# Designing a minibinder for a Geobacteraceae response regulator receiver protein

This site on a response regulator receiver protein from Geobacteraceae poses a mixed chemical problem. One helix exposes a proline, an isoleucine and neighbouring phenylalanines, surrounded by acidic side chains and a few basic ones. A binder has to cover the nonpolar patch while leaving the nearby charges paired or in water. All structures and binding outcomes here come from computation, not measurement.

Target sequence: MRSLIVDDDDIGRLMLATFLEDFGPCDQAENGQQALDLIDAATAEGNSYNLICLDIVMPVMDGTTTLRGIRERDQKQGGRTKVFMISACSSPEDIQDAFFEGDCDDYVVKPFQREAVSQMLQRHKLI

Starting binder, 86 residues: ESYLENFMRRFRRYLRRKGIENPSEDELFRLARMFLLFMRNRYGIPDPEFFSPDMTPSNFHDRENILKELGISEDMTEEELMKKLQ

Structure prediction before any mutation:
């Protein structure tokens, strides 16, 4: 598994990277633009990400805009990258919006622990 | 636009994206009910009262049986739900 974490919070991003590195290489981005640049580079190398964990609220380019960019790339390539939206917010509207408008694969509420990450990966058969 | 009308319009668009096009009115409400039960079971989101003819106060005891009958589990992903609906 090759994963990418997109989150502007250095501490949260490093913690999630520590959990994901048990399962393969994990790259990090601080905003949506960096994420899209890394995705394009990985595609050009022929080693695309299997999983992207994407925080919703970020400076420069937020998670919703970033996910749209990911799905545009998926359509051009004829595939579907697994994308988990990550948020401190658990309102019904936010979760529905992530699926209806954002087209994410799952929604994960912060804070979470290593066990929750493992369960999330298992549900999606990534491990 | 009412909350229900807004929800169903967005849900039709979502279904089309998932490959479920032009469901009958009965199918649309059944699929929406299954999706809302999935959201509640997976994320703890309250059901809207407008949505489920079987979720009256007198039918509340049957909710767990309905989830079991429909095969909706707490560990189910959105992808697994969509496969079941197709």
């Amino acid at each position: 598994m090759r994963s990418l974490i997109v989150d502007d919070d250095d501490i949260g991003r490093l913690m999630l990277a520590t959990f994901l590195e048990d399962f393969g290489p994990c790259d990090q981005a601080e905003n949506g633009q960096q994420a899209l640049d890394l995705i394009d580079a990985a595609t050009a190398e022929g080693n695309s990400y299997n999983l992207i964990c994407l925080d919703i609220v970020m400076p420069v380019m937020d998670g919703t805009t970033t996910l749209r960019g990911i799905r545009e790339r998926d359509q051009k390539q004829g595939g579907r990258t697994k994308v988990f939206m990550i948020s401190a917010c658990s309102s019904p509207e936010d979760i529905q919006d992530a699926f209806f408008e954002g087209d994410c694969d799952d929604y994960v509420v912060k804070p979470f622990q290593r066990e929750a990450v493992s369960q999330m990966l298992q549900r999606h058969k990534l491990i | 636009e009412s909350y229900l009308e807004n929800f169903m319009r967005r849900f039709r668009r979502y279904l089309r994206r998932k490959g479920i096009e032009n469901p009958s009115e009965d199918e649309l409400f059944r699929l929406a009910r299954m999706f809302l039960l999935f959201m509640r079971n997976r994320y703890g989101i309250p059901d809207p009262e407008f949505f489920s003819p079987d979720m009256t106060p007198s039918n509340f005891h049957d909710r767990e049986n309905i989830l079991k009958e429909l095969g909706i589990s707490e560990d189910m992903t959105e992808e697994e739900l969509m496969k079941k609906l197709q």

Binder helix 1 lies over the target's Phe100 and faces its Asp97, Glu101 and Asp103. Helix 2 covers target Ile95 and Phe99 and reaches Asp106, and the following loop meets target Pro92. The region entering helix 4 approaches target Arg123 and His124. Each variant makes its substitutions in the running best binder, initially the starting design.

## Helix 1, helix 2 and the adjoining loops

Variant 1 combines R10M, R17E, F35M and E78D, and is predicted to be far worse than the running best. In binder helix 1, Arg10 normally pairs with target Asp97 and Glu101, while Arg17 pairs with target Asp103 and hydrogen-bonds to the backbone of Phe99 and Phe100. Binder Phe35 and Glu78 touch target Phe100 and Phe99, respectively. The variant has no reliable bound structure. Removing one positive charge and reversing another beside acidic residues is a plausible cause, though the substitutions cannot be separated.

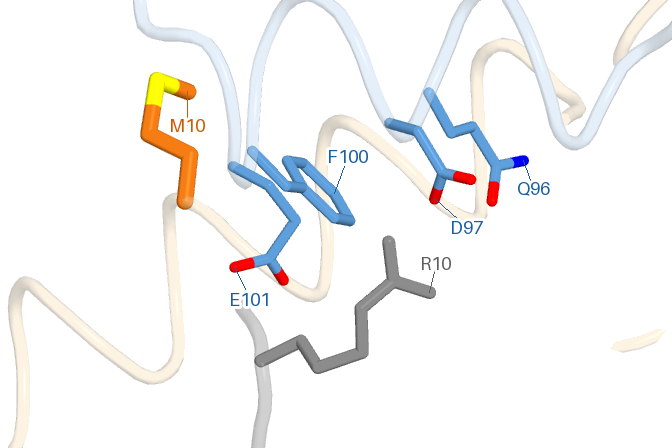
R10M, overlaid on the earlier pose near target Asp97, Phe100 and Glu101, with the old side chain gray, the new one orange and target residues blue. Dashes in these pictures mark polar contacts in a single prediction; the text follows the consensus of the predictions, so the two can differ.

For variant 2, with I45Y, D75E, E78V and E80W, the predicted binding outlook is negative. Binder Ile45 rests against target Pro92 and Ile95. Tyrosine keeps those contacts and adds hydrogen bonds to the backbone of target Ser90 and Ser91. However, the other new side chains make no lasting contact, and target Phe99 loses binder Tyr43 and residue 78 while gaining Phe35. The rearrangement around target Phe99 may cost more than the hydrogen bonds return.

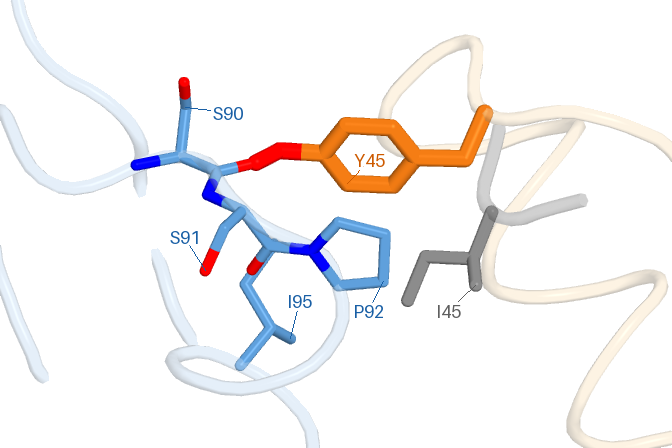
I45Y beside target Ser90, Ser91, Pro92 and Ile95.

In variant 3, the computed consequence of R42Q, D47L, E69I and G71N is greatly weakened binding. Of the replaced binder residues, only Arg42 in helix 2 steadily engages the target, forming a salt bridge with Asp106 and lying against Arg123. Neutral glutamine cannot keep that ion pair. No dependable complex emerges, and the other substitutions could also disturb the binder's fold.

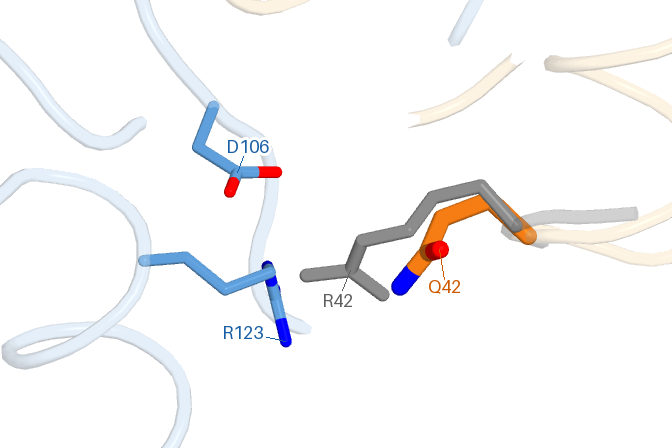
R42Q with target Asp106 and Arg123.

Variant 4 carries R42S, I45F, T77R and E79L, and my expectation is that it weakens binding. Binder Phe45 spreads across target Ser90, Ser91, Pro92 and Ile95. Meanwhile, binder Ser42 gives up target Asp106, Arg77 leaves target Arg123 and His124, and Leu79 loses the salt bridge to target Lys82. Binder Lys18 also parts from target Asp103, as do Tyr43 and Glu78 from target Phe99. Wider coverage by the loop apparently does not offset these losses.

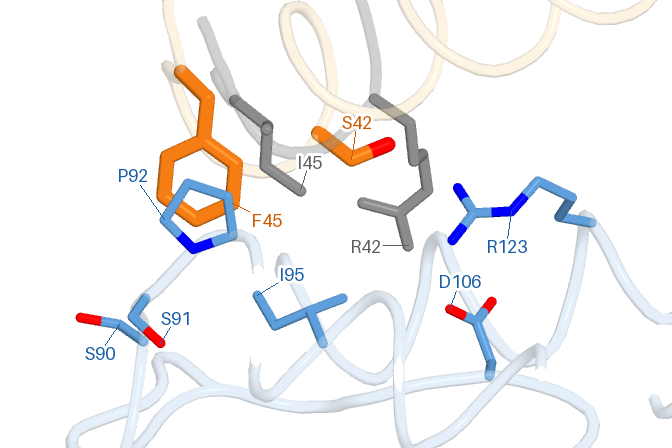
I45F and R42S with target Ser90, Pro92, Ile95, Asp106 and Arg123.

Against the running best, M39N with R42E, variant 5, is modelled as far worse. Binder Met39 lies across target Ile95, Gln96 and Phe99, a largely nonpolar surface that a short, polar asparagine should cover poorly. Binder Glu42 would face the like charge of target Asp106. Either could explain why the variant cannot be placed with confidence.

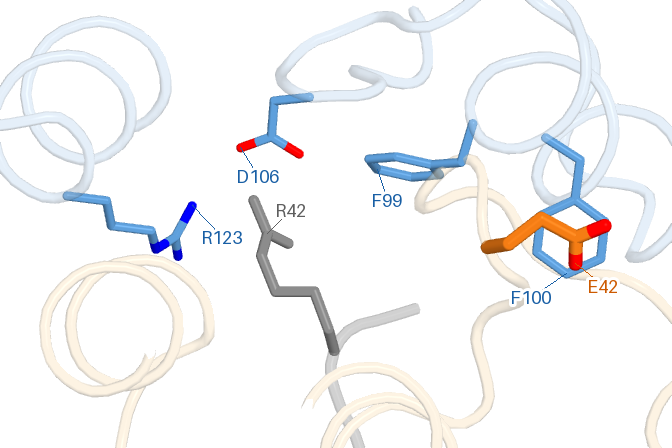
R42E, overlaid on the earlier pose near target Phe99, Phe100, Asp106 and Arg123.

With K18R, M39F, R42Y and D75S, variant 6 has a strongly negative computed outlook. Binder Lys18 pairs with target Asp103 close to Arg80, and arginine preserves its charge. Binder Asp75 only grazes target Arg123. The bound arrangement is uncertain, but helix 2 is the likelier source of trouble: a rigid ring replaces flexible Met39, and tyrosine removes the charge facing target Asp106.

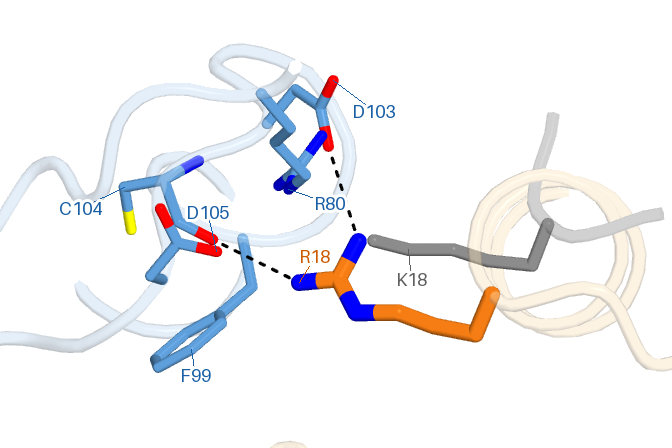
K18R near target Arg80, Phe99, Asp103 and Asp105.

The predicted consequence of F7T, Y14F, I45Y and T77N in variant 7 is a large loss of binding. Binder Phe7 contacts target Gln96 and Phe100, and binder Tyr14 contacts target Phe99 and Phe100. Threonine removes the first ring, while phenylalanine keeps the second without its hydroxyl. Reduced cover over target Phe100 may matter, but without a trustworthy structure, the loop changes near target Pro92 and His124 remain candidates too.

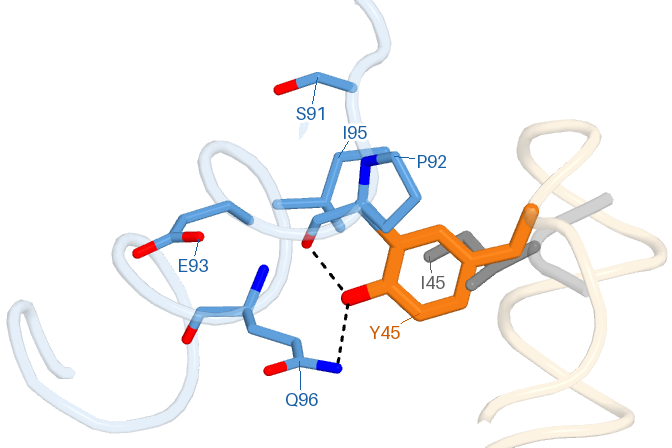
I45Y near target Ser91, Pro92, Glu93, Ile95 and Gln96.

For variant 8, I expect R10L, Y14I, R17T and P46F to weaken binding severely. Binder helix 1 loses the arginines that pair with target Asp97, Glu101 and Asp103, along with the ring against Phe99 and Phe100. Binder Pro46 only brushes target Pro92, though it may shape the loop. No convincing complex results, consistent with removing charge pairing and aromatic contact together.

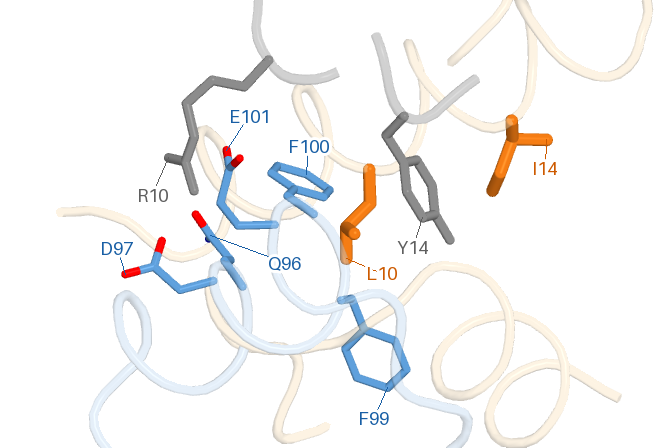
R10L and Y14I, overlaid on the earlier pose near target Asp97, Phe99, Phe100 and Glu101.

Variant 9 brings F7I, R42E, P46L and D75N, and its predicted binding is far worse than the running best's. It removes an aromatic neighbour of target Phe100 and again sets an acid opposite target Asp106, while the loop substitutions alter only glancing contacts. Its placement is unresolved, so poorer packing and repulsion are inferences.

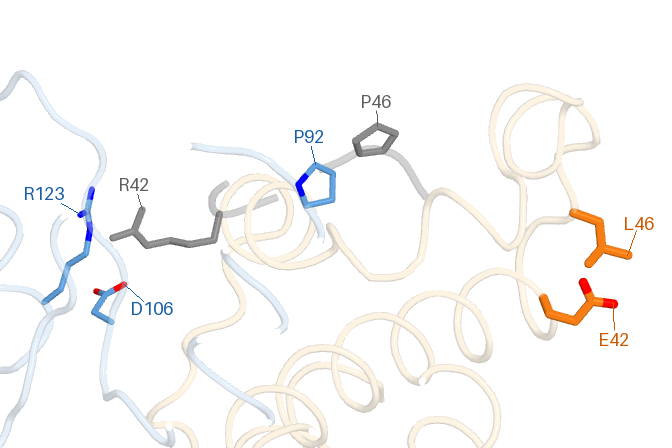
R42E and P46L, overlaid on the earlier pose near target Pro92, Asp106 and Arg123.

For I45V and M82I, variant 10, the modelled binding outlook is positive. The smaller binder Val45 keeps target Pro92 but lets go of Ile95. Binder position 82, in helix 4, has no persistent target contact before or after. The contacts do not explain the gain. Both substitutions carry forward in the new running best.

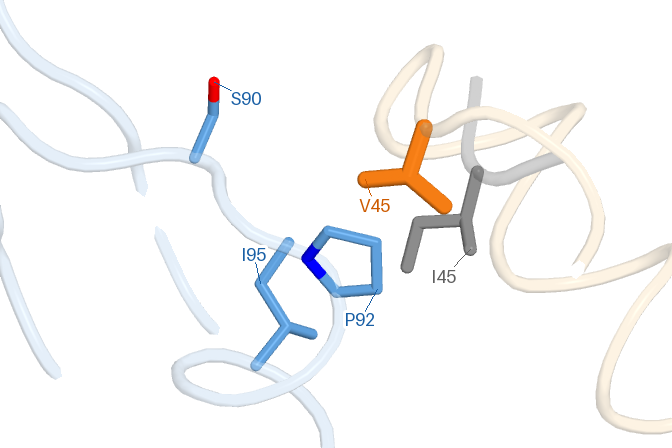
I45V beside target Ser90, Pro92 and Ile95.

## Around target Phe99 and Arg123

In variant 11, F7M, Y14W, M76L and E78H have the expected consequence of much weaker binding. Binder Phe7, Tyr14 and Glu78 all border the target's Phe99 and Phe100 patch, whereas binder Met76 stays off the target. Methionine and tryptophan retain nonpolar surface, yet no credible complex forms, suggesting that shape may matter here as well as hydrophobicity.

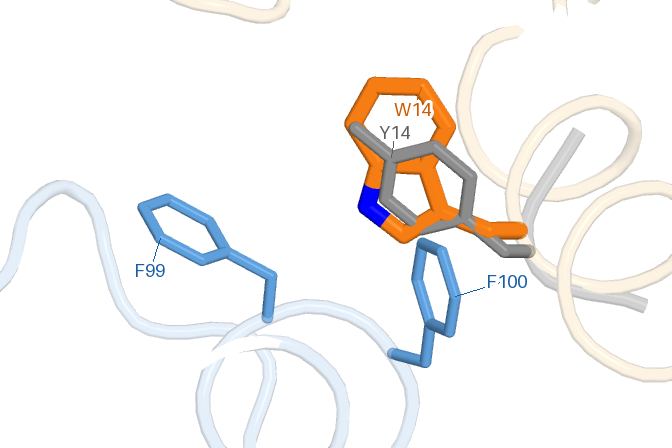
Y14W with target Phe99 and Phe100.

My prediction for variant 12, with R13Q, R42E, V45F and F50E, is sharply weakened binding. The substitutions remove binder Arg13's pairing with target Glu101, reverse the charge facing target Asp106 and add bulk beside target Pro92. Binder Phe50 lies outside the interface but might support the fold. Poorer charge matching is a reasonable reading, although the new contacts cannot be established.

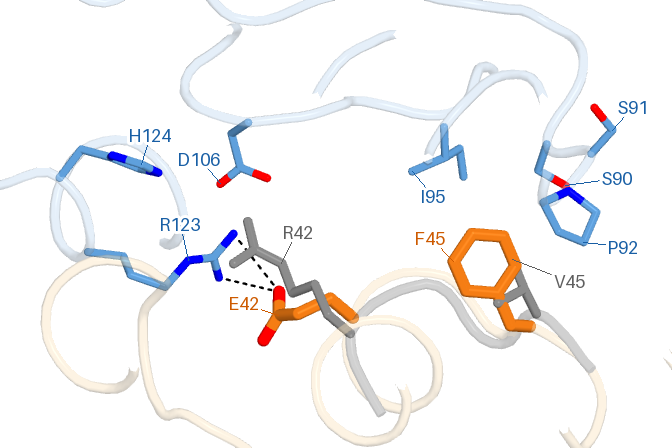
V45F and R42E with target Ser90, Pro92, Ile95, Asp106 and Arg123.

Variant 13 combines L31F, F38W, D47E and L81F, and is computed to bind better than the running best. In binder helix 2, Phe38 has no stable target contact, but the larger Trp38 reaches target Phe99. The other substituted positions stay off the target, and binder Arg42 no longer rests against target Arg123. Added burial of target Phe99 is an attractive explanation, though F38W is never tested alone. All four substitutions carry forward.

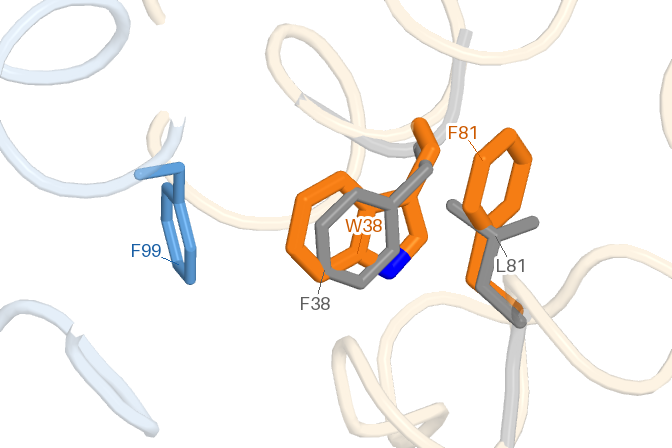
F38W and L81F with target Phe99.

The predicted outlook for F11L, D75S, T77S and E78R, variant 14, is strongly negative. In the running best, binder Asp75 now forms a salt bridge with target Arg123, and binder Thr77 sits against target Arg123 and His124. Serines would remove that charge and reduce the contact surface. Binder Leu11 loses a ring beside target Phe100, and Arg78 reverses a charge beside target Phe99. With no reliable geometry, any of these could contribute.

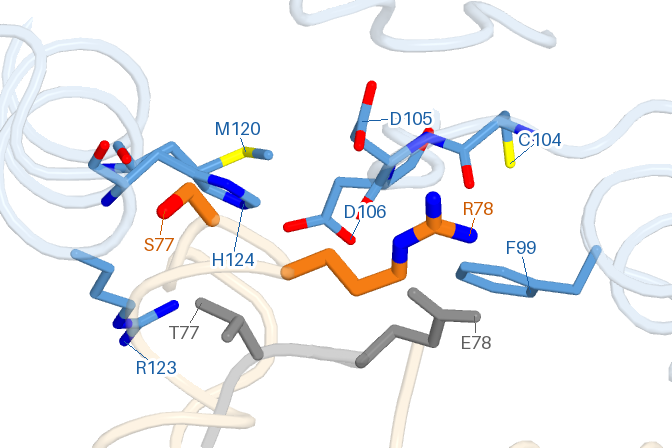
E78R and T77S, overlaid on the earlier pose near target Phe99, Asp106, Arg123 and His124.

For variant 15, the modelled consequence of R42Q, V45P, D75S and K83E is greatly reduced binding. The binder gives up its charged partners for target Asp106 and Arg123, and proline constrains the loop beside target Pro92. Binder Lys83 has no regular target partner. The lost salt bridges may be why no clear binding mode emerges.

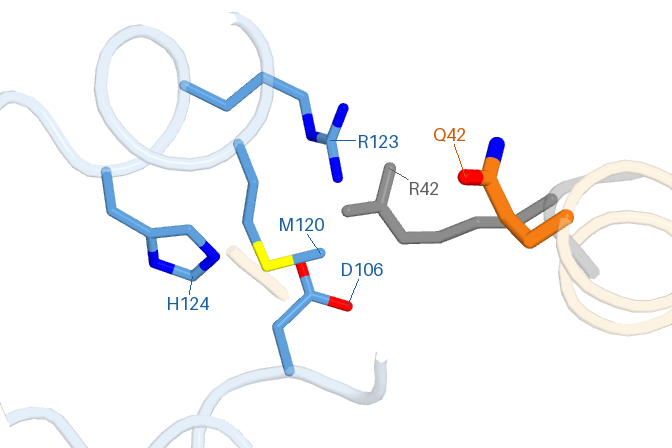
R42Q near target Asp106, Met120, Arg123 and His124.

## The binder's periphery

Variant 16 introduces M34A, F60E, S73D and E80D, which I expect to strengthen binding. These binder positions lie in helix 2, helix 3, a loop and helix 4, and none holds a target contact before or after. An effect through folding or overall charge is possible, but the contacts offer no explanation. This variant becomes the running best.

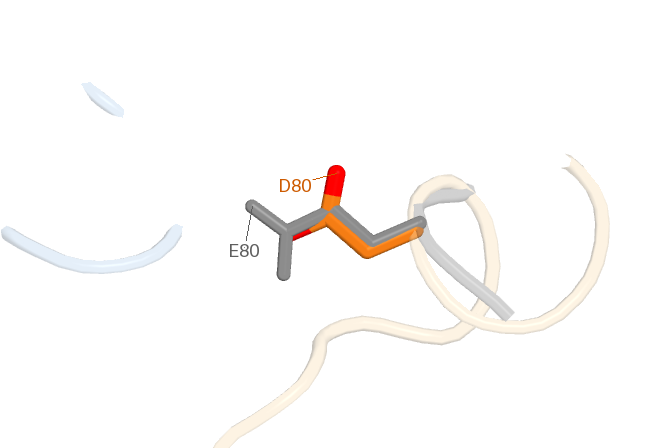
E80D, with no target residue close enough to draw.

Compared with the running best, M55N and K83E in variant 17 are predicted to be about equivalent. Binder positions 55, in a loop, and 83, in helix 4, remain uninvolved with the target, which fits the small effect. Neither substitution is kept.

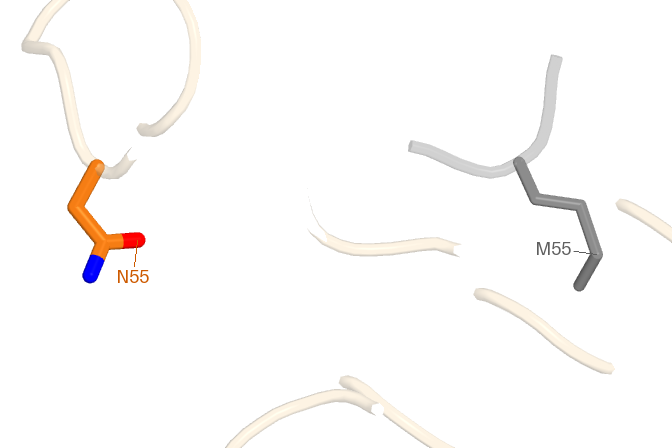
M55N, with the old binder overlaid on the new pose and no target residue close enough to draw.

## Along the target's exposed helix

With R10K, R17K, L36F and V45K, variant 18 has a strongly negative predicted binding outlook. Binder Lys10 only skims target Asp97 and Phe100, and Lys17 only skims target Phe100 and Glu101. The arginines' salt bridges and backbone hydrogen bonds are gone. Binder Phe36 settles against target Gln96, and binder Lys45, Tyr43 and Asp75 gain hydrogen bonds with target Ser90, Tyr107 and Arg123, respectively. However, binder Tyr43 leaves target Phe99, Pro46 leaves target Pro92, and Asp75 loses its salt bridge. Since lysine preserves charge, arginine's reach and broad hydrogen-bonding group may be what helix 1 needs, though the other substitutions confound the comparison.

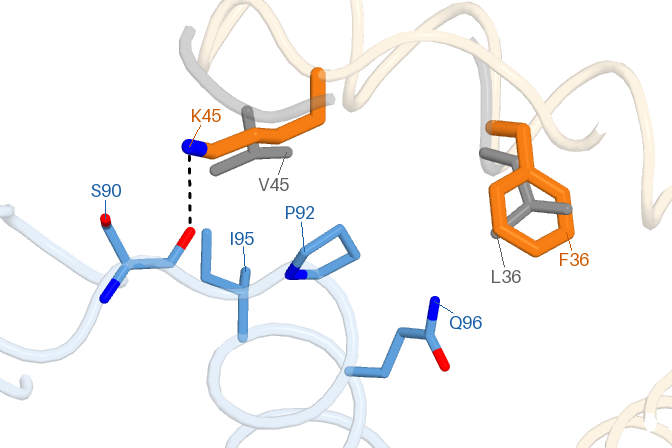
V45K and L36F with target Ser90, Pro92, Ile95 and Gln96.

In variant 19, the computed consequence of R17F, F35Y, Y43V and E79R is much weaker binding. Binder Tyr43 nestles against target Ile95, Phe99 and Tyr107 and hydrogen-bonds to Asp106, and valine has neither its reach nor its hydroxyl. Binder Phe17 cannot pair with target Asp103, Tyr35 adds polarity near target Phe100, and Arg79 brings a like charge toward target Lys82. The complex is too uncertain to tell these effects apart.

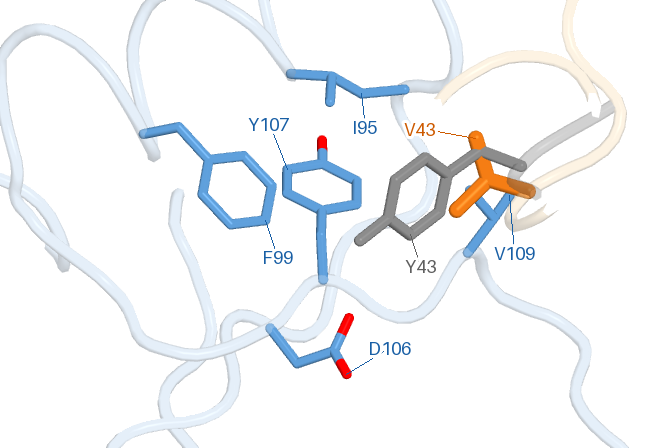
Y43V among target Ile95, Phe99, Asp106, Tyr107 and Val109.

## The interface as a whole

The overall best is variant 16, predicted to bind far better than the start and with a confidently modelled interface. It carries L31F, M34A, F38W, I45V, D47E, F60E, S73D, E80D, L81F and M82I.

Final binder: ESYLENFMRRFRRYLRRKGIENPSEDELFRFARAFLLWMRNRYGVPEPEFFSPDMTPSNEHDRENILKELGIDEDMTEEDFIKKLQ

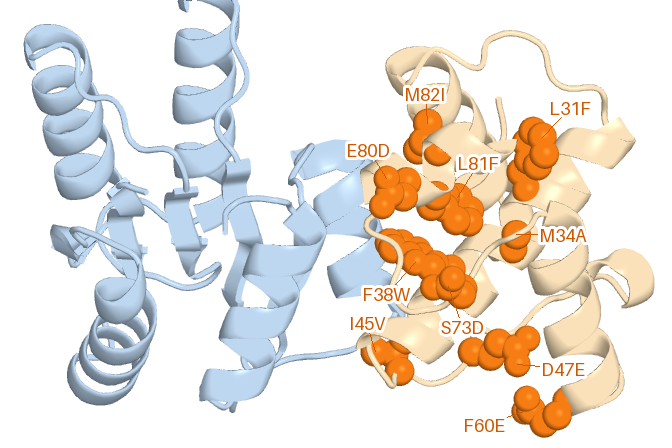
The final complex, with the target pale blue, the binder pale orange and side chains that differ from the start as orange spheres.

Because substitutions always come in groups, preferences at single positions are inferences. The predictions favor an aromatic enclosure for target Phe99 and Phe100, built from binder Phe7, Phe11, Tyr14, Phe35, Trp38 and Tyr43. Beside it, they favor flexible, nonpolar binder Met39 over target Ile95 and compact Val45 at target Pro92. Around the rim, they favor binder arginines at position 10 for target Asp97 and Glu101, at 17 for target Asp103 and the nearby backbone, and at 42 for target Asp106. Binder Asp75 and Thr77 meet target Arg123, while Glu78 borders target Phe99.

The predictions argue against shrinking or reshaping the helix 1 aromatics, replacing binder Arg42, or assuming that lysine can stand in for Arg10 and Arg17. Larger residues at binder position 45 can add contacts, but appear only in variants predicted to bind worse. Every predicted improvement preserves the helix 1 binding face together with binder Met39, Arg42 and Tyr43, and makes its changes at the edge of that core or away from the target.